Interviewer: The target is a thioredoxin family protein from Gammaproteobacteria.

Target sequence: MRIVEHLGQIEQTITEHRIVLLYVQAPNCGVCRVFLERVQGMEADFDDVQFIQANIADVPNIAGRFHVLTAPAVLVFLSGKEIYRGARYLKLDEIKEVLQDCQGV

Starting binder: SNYKNVYPSSDAAIRRNIRLIMKEIEKKLGKAPARIRKRYYRLRDLFENGKLSKIEKRLVRADLMEVINEIEALQ

The two are predicted to dock like this:
Amino acid sequence: MRIVEHLGQIEQTITEHRIVLLYVQAPNCGVCRVFLERVQGMEADFDDVQFIQANIADVPNIAGRFHVLTAPAVLVFLSGKEIYRGARYLKLDEIKEVLQDCQGV
Amino acid sequence: SNYKNVYPSSDAAIRRNIRLIMKEIEKKLGKAPARIRKRYYRLRDLFENGKLSKIEKRLVRADLMEVINEIEALQ
């Protein structure tokens, strides 16, 4: 899963790819590693989805730009529009369903 | 507010969430510029009459969120 370190990289990815999953994590987040591994496990099943990850400690203004209040967070963008988010206790089946729905459009 | 942070997964829950957003827009719509009111009524018509798929409803929700955010920025 590609690591992004600048807000501009996130904005460019959302603009250039039809389906984007952004995984947002934080330092000292005990559950973030477990959920990252689970989300990374989906990547091979969704070739048409651009998966990116960012740590709020490494990306200035990500929390302000996307209104991320808790970690971990998953944001899904379709054609540049945020159509889903989940935070803290991520629902992997829900994320898969949303990605599958995006593929059918 | 609570409706902004709820991303439901079922079709019925998505429709209910959209109706809550539309209700909030309509409370604030009377002072909005004509451009914003026209956009809102087109989105409402699309939602009510468009026979949308679940993902199309999510896109309409995203557009409705843009509308309410723009109204709130003006107030």

All structures and outcomes here are computed, not measured, and real binding may differ.

The first step is I55R. Ile55, in the binder's third helix, lies against the target's Leu78, Asp101, Cys102 and Val105. Does the mutation favour or disfavour binding?

Designer: It is predicted to disfavour binding, so the starting design remains the incumbent, our best so far. The complex can no longer be placed reliably. A long, charged side chain probably fits this largely nonpolar patch poorly.

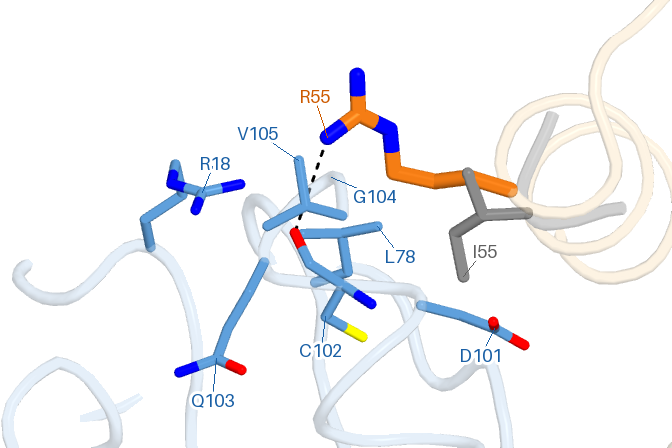
I55R, with the old side chain gray, the new one orange, and target residues including Leu78, Asp101, Cys102 and Val105 blue. Here and below, any dashes link polar atoms that lie close in one sampled model; a bond that most other predictions lack is treated as absent in the text.

Interviewer: The binder's loop residue Tyr7 hydrogen-bonds to the target's Glu82 and rests on Ile83, Tyr84 and Arg85. Is Y7W neutral for binding?

Designer: No, it's predicted to be beneficial, and joins the incumbent. Trp7 gives up the hydrogen bond but keeps the other contacts. Its broader ring may cover this target strand better.

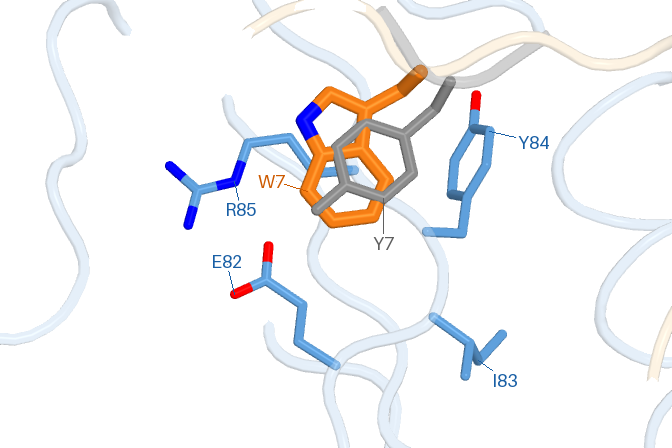
Y7W beside the target's Glu82, Ile83, Tyr84 and Arg85.

Interviewer: Arg58, in the binder's third helix, leans on the target's Ile83 and hydrogen-bonds to its backbone. Does R58Q do anything to binding?

Designer: Yes, it greatly weakens predicted binding, and we keep arginine. No dependable binding arrangement emerges. Glutamine is shorter and uncharged, so it may be unable to reproduce arginine's hold on the strand.

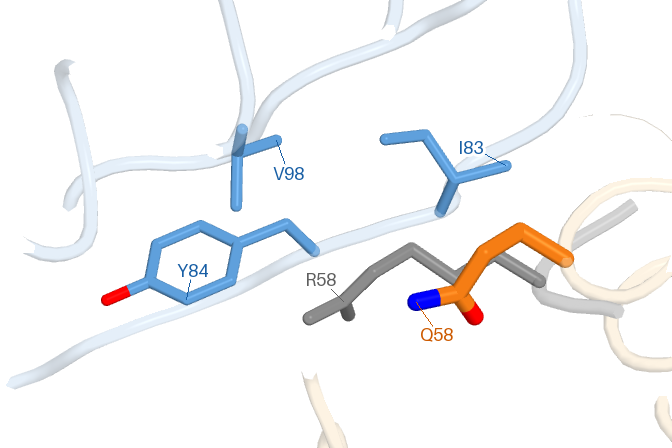
R58Q with the target's Ile83, Tyr84 and Val98.

Interviewer: Assume I55Y replaces the binder's isoleucine against target residues Leu78, Asp101, Cys102 and Val105. Is binding predicted to drop?

Designer: Yes, sharply, and the incumbent stands. The binder's position becomes uncertain, as it does with arginine, which suggests there is little room here.

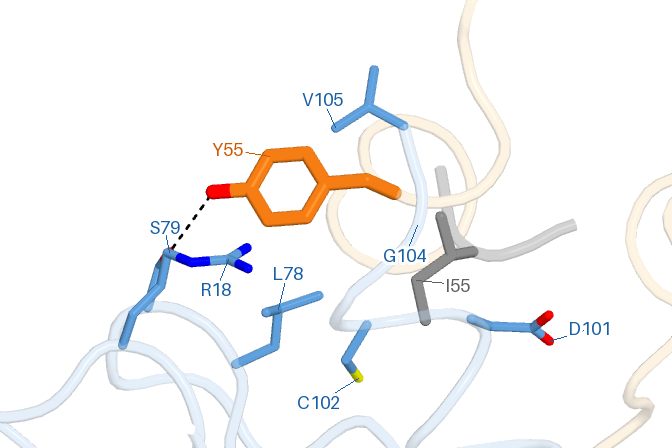
I55Y near the target's Leu78, Asp101, Cys102 and Val105.

Interviewer: Lys54, in the binder's third helix, forms a salt bridge with the target's Glu97. Comment on whether K54I favours binding.

Designer: The prediction goes against it, so lysine stays. Ile54 only grazes the target's Asp101. Losing a positive charge beside an acidic helix is the likely cost.

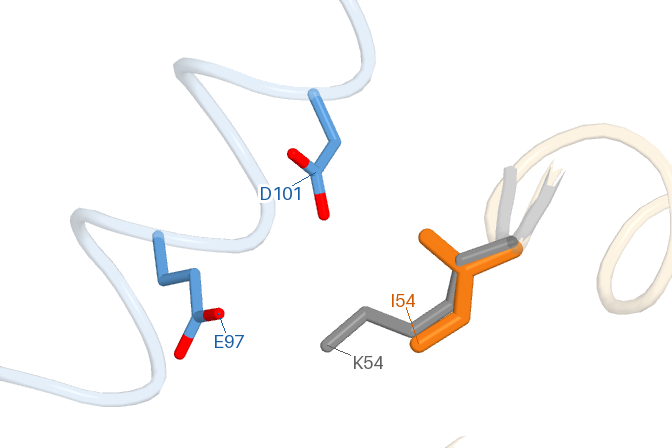
K54I opposite the target's Glu97 and Asp101.

Interviewer: The binder's loop residue Ser9 touches and hydrogen-bonds to the target's Glu94. Is S9I a neutral change?

Designer: No, predicted binding improves, giving a Y7W/S9I incumbent. Ile9 contacts the target's Tyr84, Glu94 and Glu97. Elsewhere, the binder's Lys54 gains a salt bridge to Asp101, while its Leu59 leaves Ile83. Covering the tyrosine ring and the glutamates' carbon stems plausibly outweighs the lost hydrogen bond.

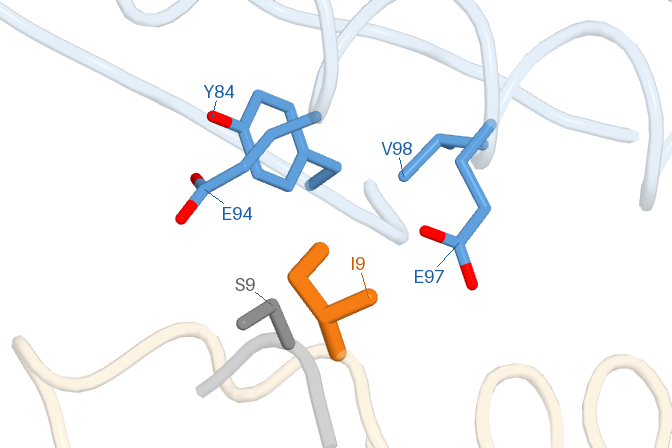
S9I among the target's Tyr84, Glu94, Glu97 and Val98.

Interviewer: With the binder's Ile9 now against target residues Tyr84, Glu94 and Glu97, does I9Y affect binding?

Designer: Yes, it's expected to weaken it, and isoleucine stays. Tyr9 touches both glutamates and hydrogen-bonds to Glu97, but loses Tyr84. The binder's Leu59 regains Ile83, while Lys54's bridge to Asp101 disappears. The ring seems to fit less well, despite the new bond.

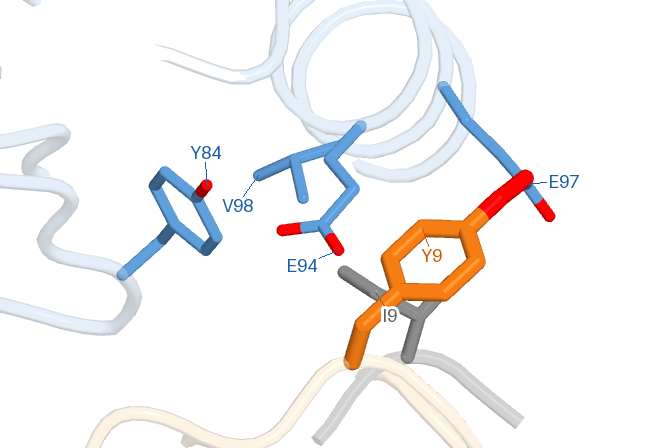
I9Y with the target's Tyr84, Glu94, Glu97 and Val98.

Interviewer: The binder's Lys54 pairs with the target's Glu97 and Asp101. Given K54F, is binding predicted to drop?

Designer: Yes, steeply, so we discard it. Phe54 merely brushes Asp101, and the binder's Ile9 loses the target's Tyr84. The ring cannot replace the salt bridges, and its bulk may disturb neighbouring contacts.

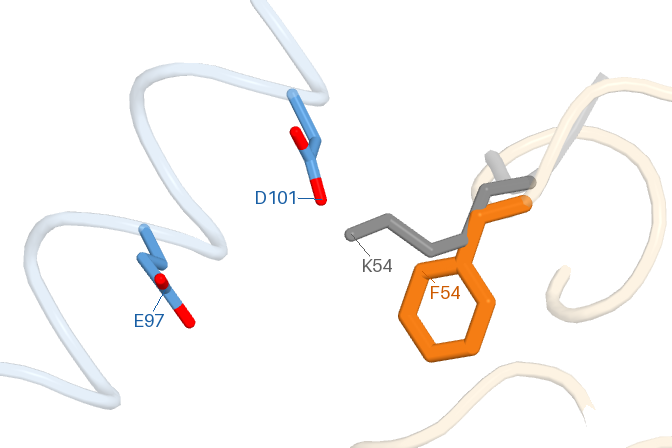
K54F facing the target's Glu97 and Asp101.

Interviewer: Asp63, in the binder's third helix, makes a salt bridge with the target's Lys81. Does D63F favour or disfavour binding?

Designer: It strongly disfavours modelled binding, and the incumbent holds. There is no trustworthy pose to inspect. Either the lost charge pair or the added bulk could be responsible.

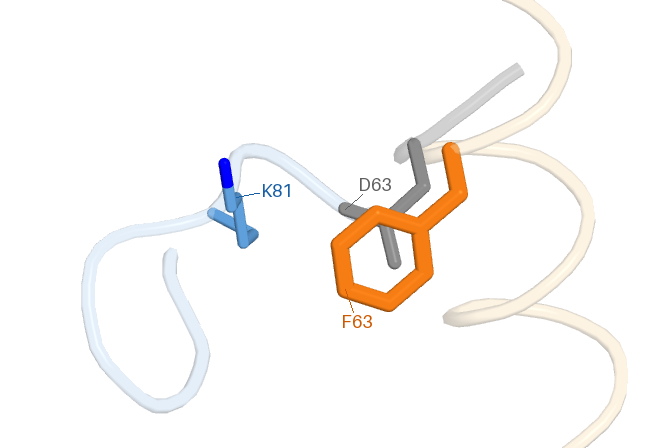
D63F next to the target's Lys81.

Interviewer: Is K54G neutral? It removes the binder side chain that bridges to the target's Glu97 and Asp101.

Designer: No, it's predicted to be detrimental, and isn't kept. Gly54 makes no lasting contact. Glycine can also destabilise a helix, but all the replacements here remove the positive charge, making that the likeliest shared cause.

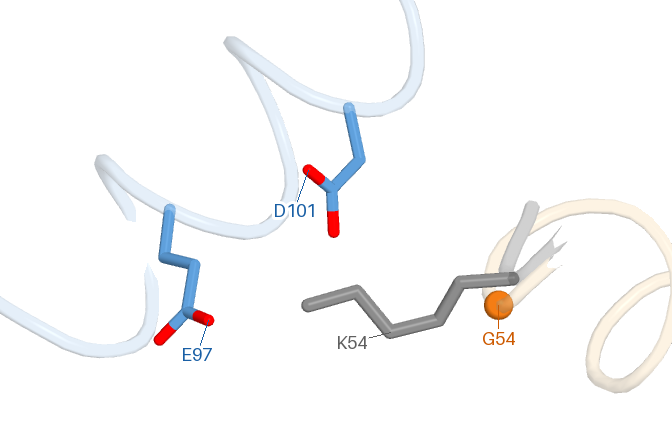
K54G across from the target's Glu97 and Asp101.

Interviewer: Leu59, in the binder's third helix, sits against the target's Leu78 and Lys81. Does L59F do anything to binding?

Designer: Yes, predicted binding becomes much weaker, so leucine stays. The complex has no convincing arrangement. Both residues are hydrophobic, which points to the ring's size or shape.

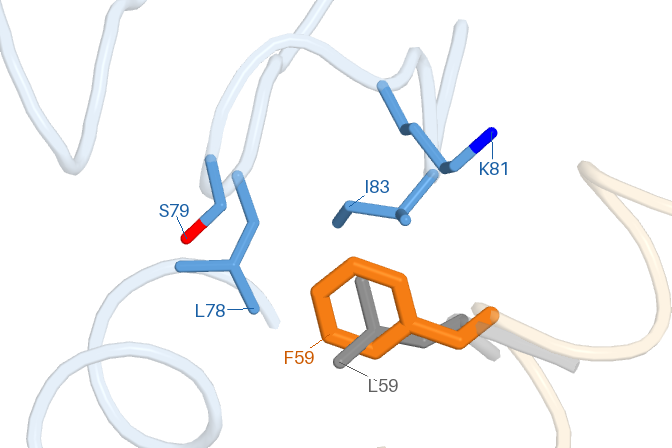
L59F by the target's Leu78, Ser79, Lys81 and Ile83.

Interviewer: Assume I55Y again, now on the Y7W/S9I incumbent, where Ile55 still meets the target's Leu78, Asp101, Cys102 and Val105. Is binding predicted to drop?

Designer: Yes, by a lot, and the incumbent is unchanged. The placement is again unreliable, so the improved loop apparently cannot compensate for bulk here.

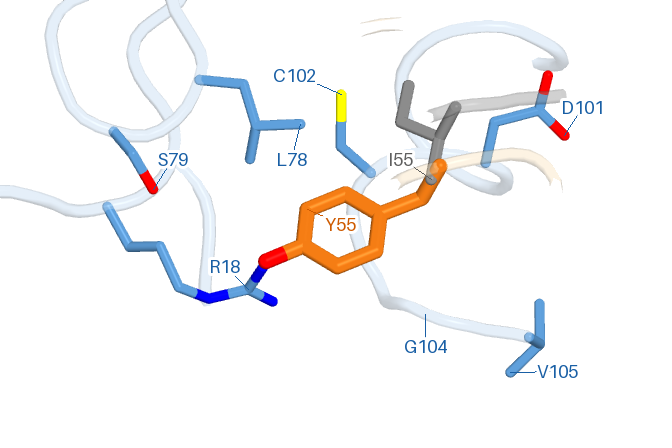
I55Y on the Y7W/S9I binder, near the target's Leu78, Asp101, Cys102 and Val105.

Interviewer: Comment on I55A, which changes that same binder residue against the target's Leu78, Asp101, Cys102 and Val105.

Designer: It strongly favours predicted binding, and Y7W/S9I/I55A becomes the incumbent. Ala55 touches only Val105. However, the binder's Lys54 now presses against Asp101 and its Arg58 gains a salt bridge there, while its Ala62 loses Lys81. The small side chain probably lets the helix settle so that its charged neighbours engage better.

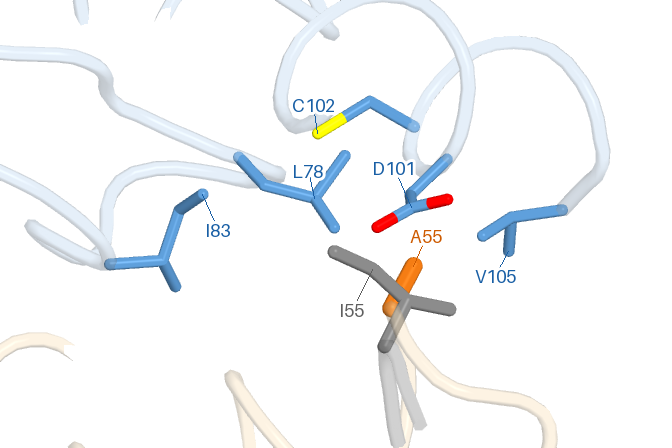
I55A with the target's Leu78, Ile83, Asp101, Cys102 and Val105.

Interviewer: Leu20, in the binder's first helix, has no stable contact with the target. Is L20E neutral?

Designer: Yes, about neutral in the prediction, so the incumbent stays. Glu20 doesn't engage the target either, which probably explains the indifference.

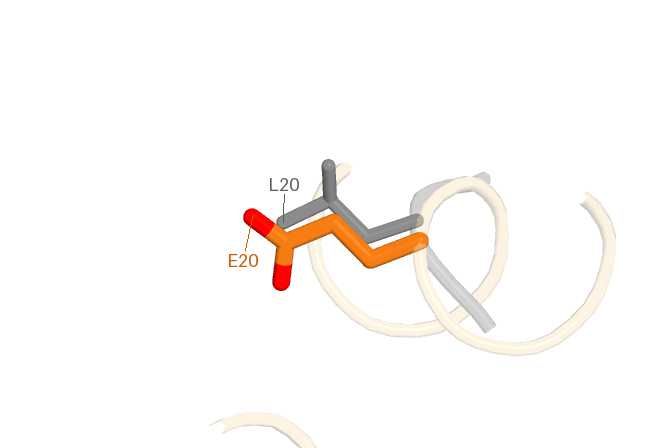
L20E, with no target residue close enough to be drawn.

Interviewer: The binder's Arg58 now rests on the target's Ile83 and pairs with Asp101. Does R58Y change binding?

Designer: Yes, it's computed to weaken it, and arginine remains. Tyr58 touches both residues and hydrogen-bonds to Asp101, while the binder's Ala62 and Asp63 move against Lys81. These contacts seem not to repay the lost salt bridge. Like glutamine, tyrosine lacks arginine's long, flexible, charged side chain.

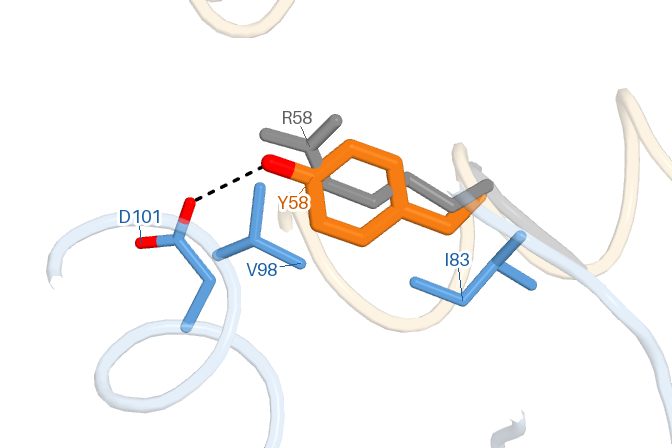
R58Y beside the target's Ile83, Val98 and Asp101.

Interviewer: Assume L59F on this Ala55 incumbent, where Leu59 still contacts the target's Leu78 and Lys81. Is binding predicted to drop?

Designer: Yes, heavily, so we reject it. This time there is a pose: Phe59 touches the target's Leu78, Ser79 and Lys81, and the binder's Ala62 and Asp63 also lie against Lys81. Those contacts don't explain the loss, though the ring may seat the helix awkwardly.

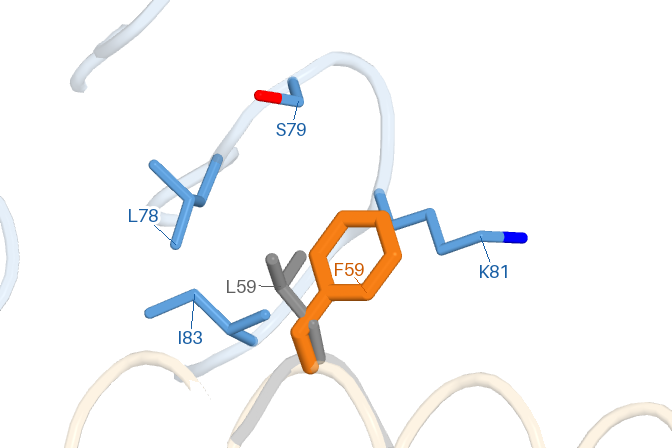
L59F on the Ala55 binder, with the target's Leu78, Ser79, Lys81 and Ile83.

Interviewer: I9S restores the binder's original serine where isoleucine meets the target's Tyr84, Glu94 and Glu97. Does that favour or disfavour binding?

Designer: It is expected to disfavour it strongly, so Ile9 stays. Ser9 touches only Glu97, and the binder's Trp7 loses a contact it has by now made with the target's Glu82. Isoleucine appears to help seat the whole loop.

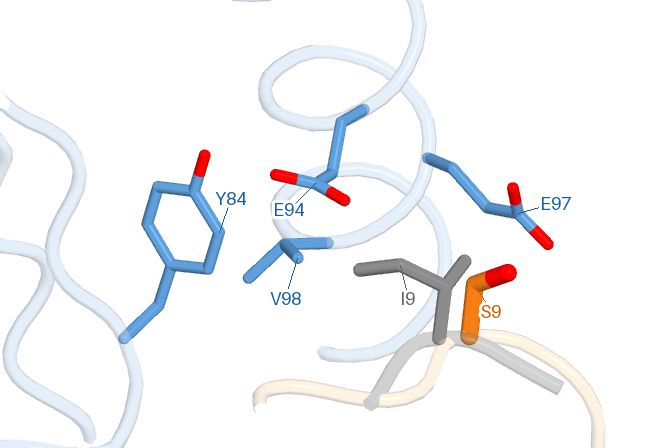
I9S near the target's Tyr84, Glu94, Glu97 and Val98.

Interviewer: Glu66, in the binder's third helix, forms a salt bridge with the target's Lys81. Is E66K a neutral change?

Designer: Yes, roughly neutral as modelled, and the incumbent is retained. Lys66 has no persistent target contact. The binder's Asp63 now also rests against Lys81, and its Arg39 is no longer near that like charge. These shifts may offset the loss, or the bridge may contribute little.

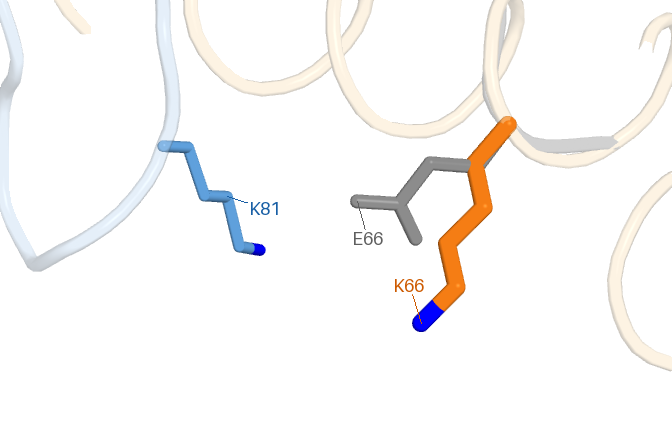
E66K near the target's Lys81.

Interviewer: The binder's Ala55 touches only the target's Val105. Does A55L do anything to binding?

Designer: Yes, it weakens predicted binding greatly, and alanine stays. Leu55 reaches the target's Leu78, Asp101, Cys102 and Val105, just as isoleucine does, but the binder's Lys54 no longer presses on Asp101. Filling this space probably props the helix away from its better position.

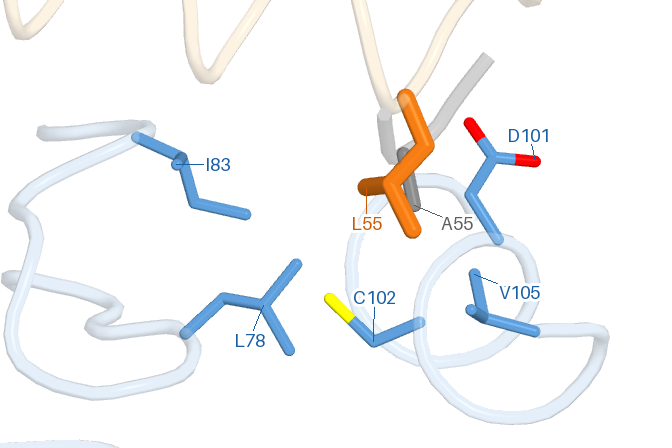
A55L among the target's Leu78, Ile83, Asp101, Cys102 and Val105.

Interviewer: Which design is best overall?

Designer: Y7W/S9I/I55A, which is predicted to bind far better than the start, with a confidently modelled interface.

Its sequence is: SNYKNVWPISDAAIRRNIRLIMKEIEKKLGKAPARIRKRYYRLRDLFENGKLSKAEKRLVRADLMEVINEIEALQ

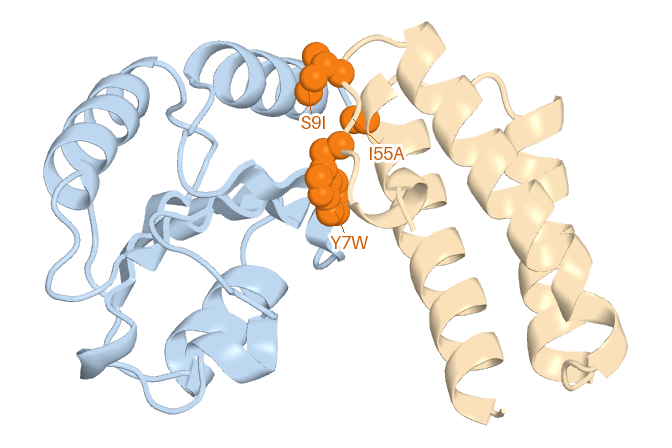
The final complex, with the target pale blue, the binder pale orange, and side chains that differ from the start as orange spheres.

Interviewer: What does this target want from a binder?

Designer: The predictions favour a loop with hydrophobic anchors: tryptophan at binder position 7, across the target strand from Glu82 to Arg85, and isoleucine at 9, between the target's Tyr84, Glu94 and Glu97. Both do better than polar alternatives that offer hydrogen bonds.

On the binder's third helix, they favour positive charges facing the target's acidic helix: Lys54 for Glu97 and Asp101, and Arg58 for Asp101 while also covering Ile83. Position 55 does best as a small alanine, and 59 as leucine against the target's Leu78 and Lys81. Asp63 is worth keeping opposite Lys81, though only phenylalanine tests it. The binder's Glu66 and Leu20 each tolerate the one change tried.

They argue against removing the charge at 54 or 58, against larger side chains at 55, and against aromatic rings at 9, 59 or 63. Extra contacts alone don't improve predicted binding here; how a side chain lets its neighbours sit seems to matter as much.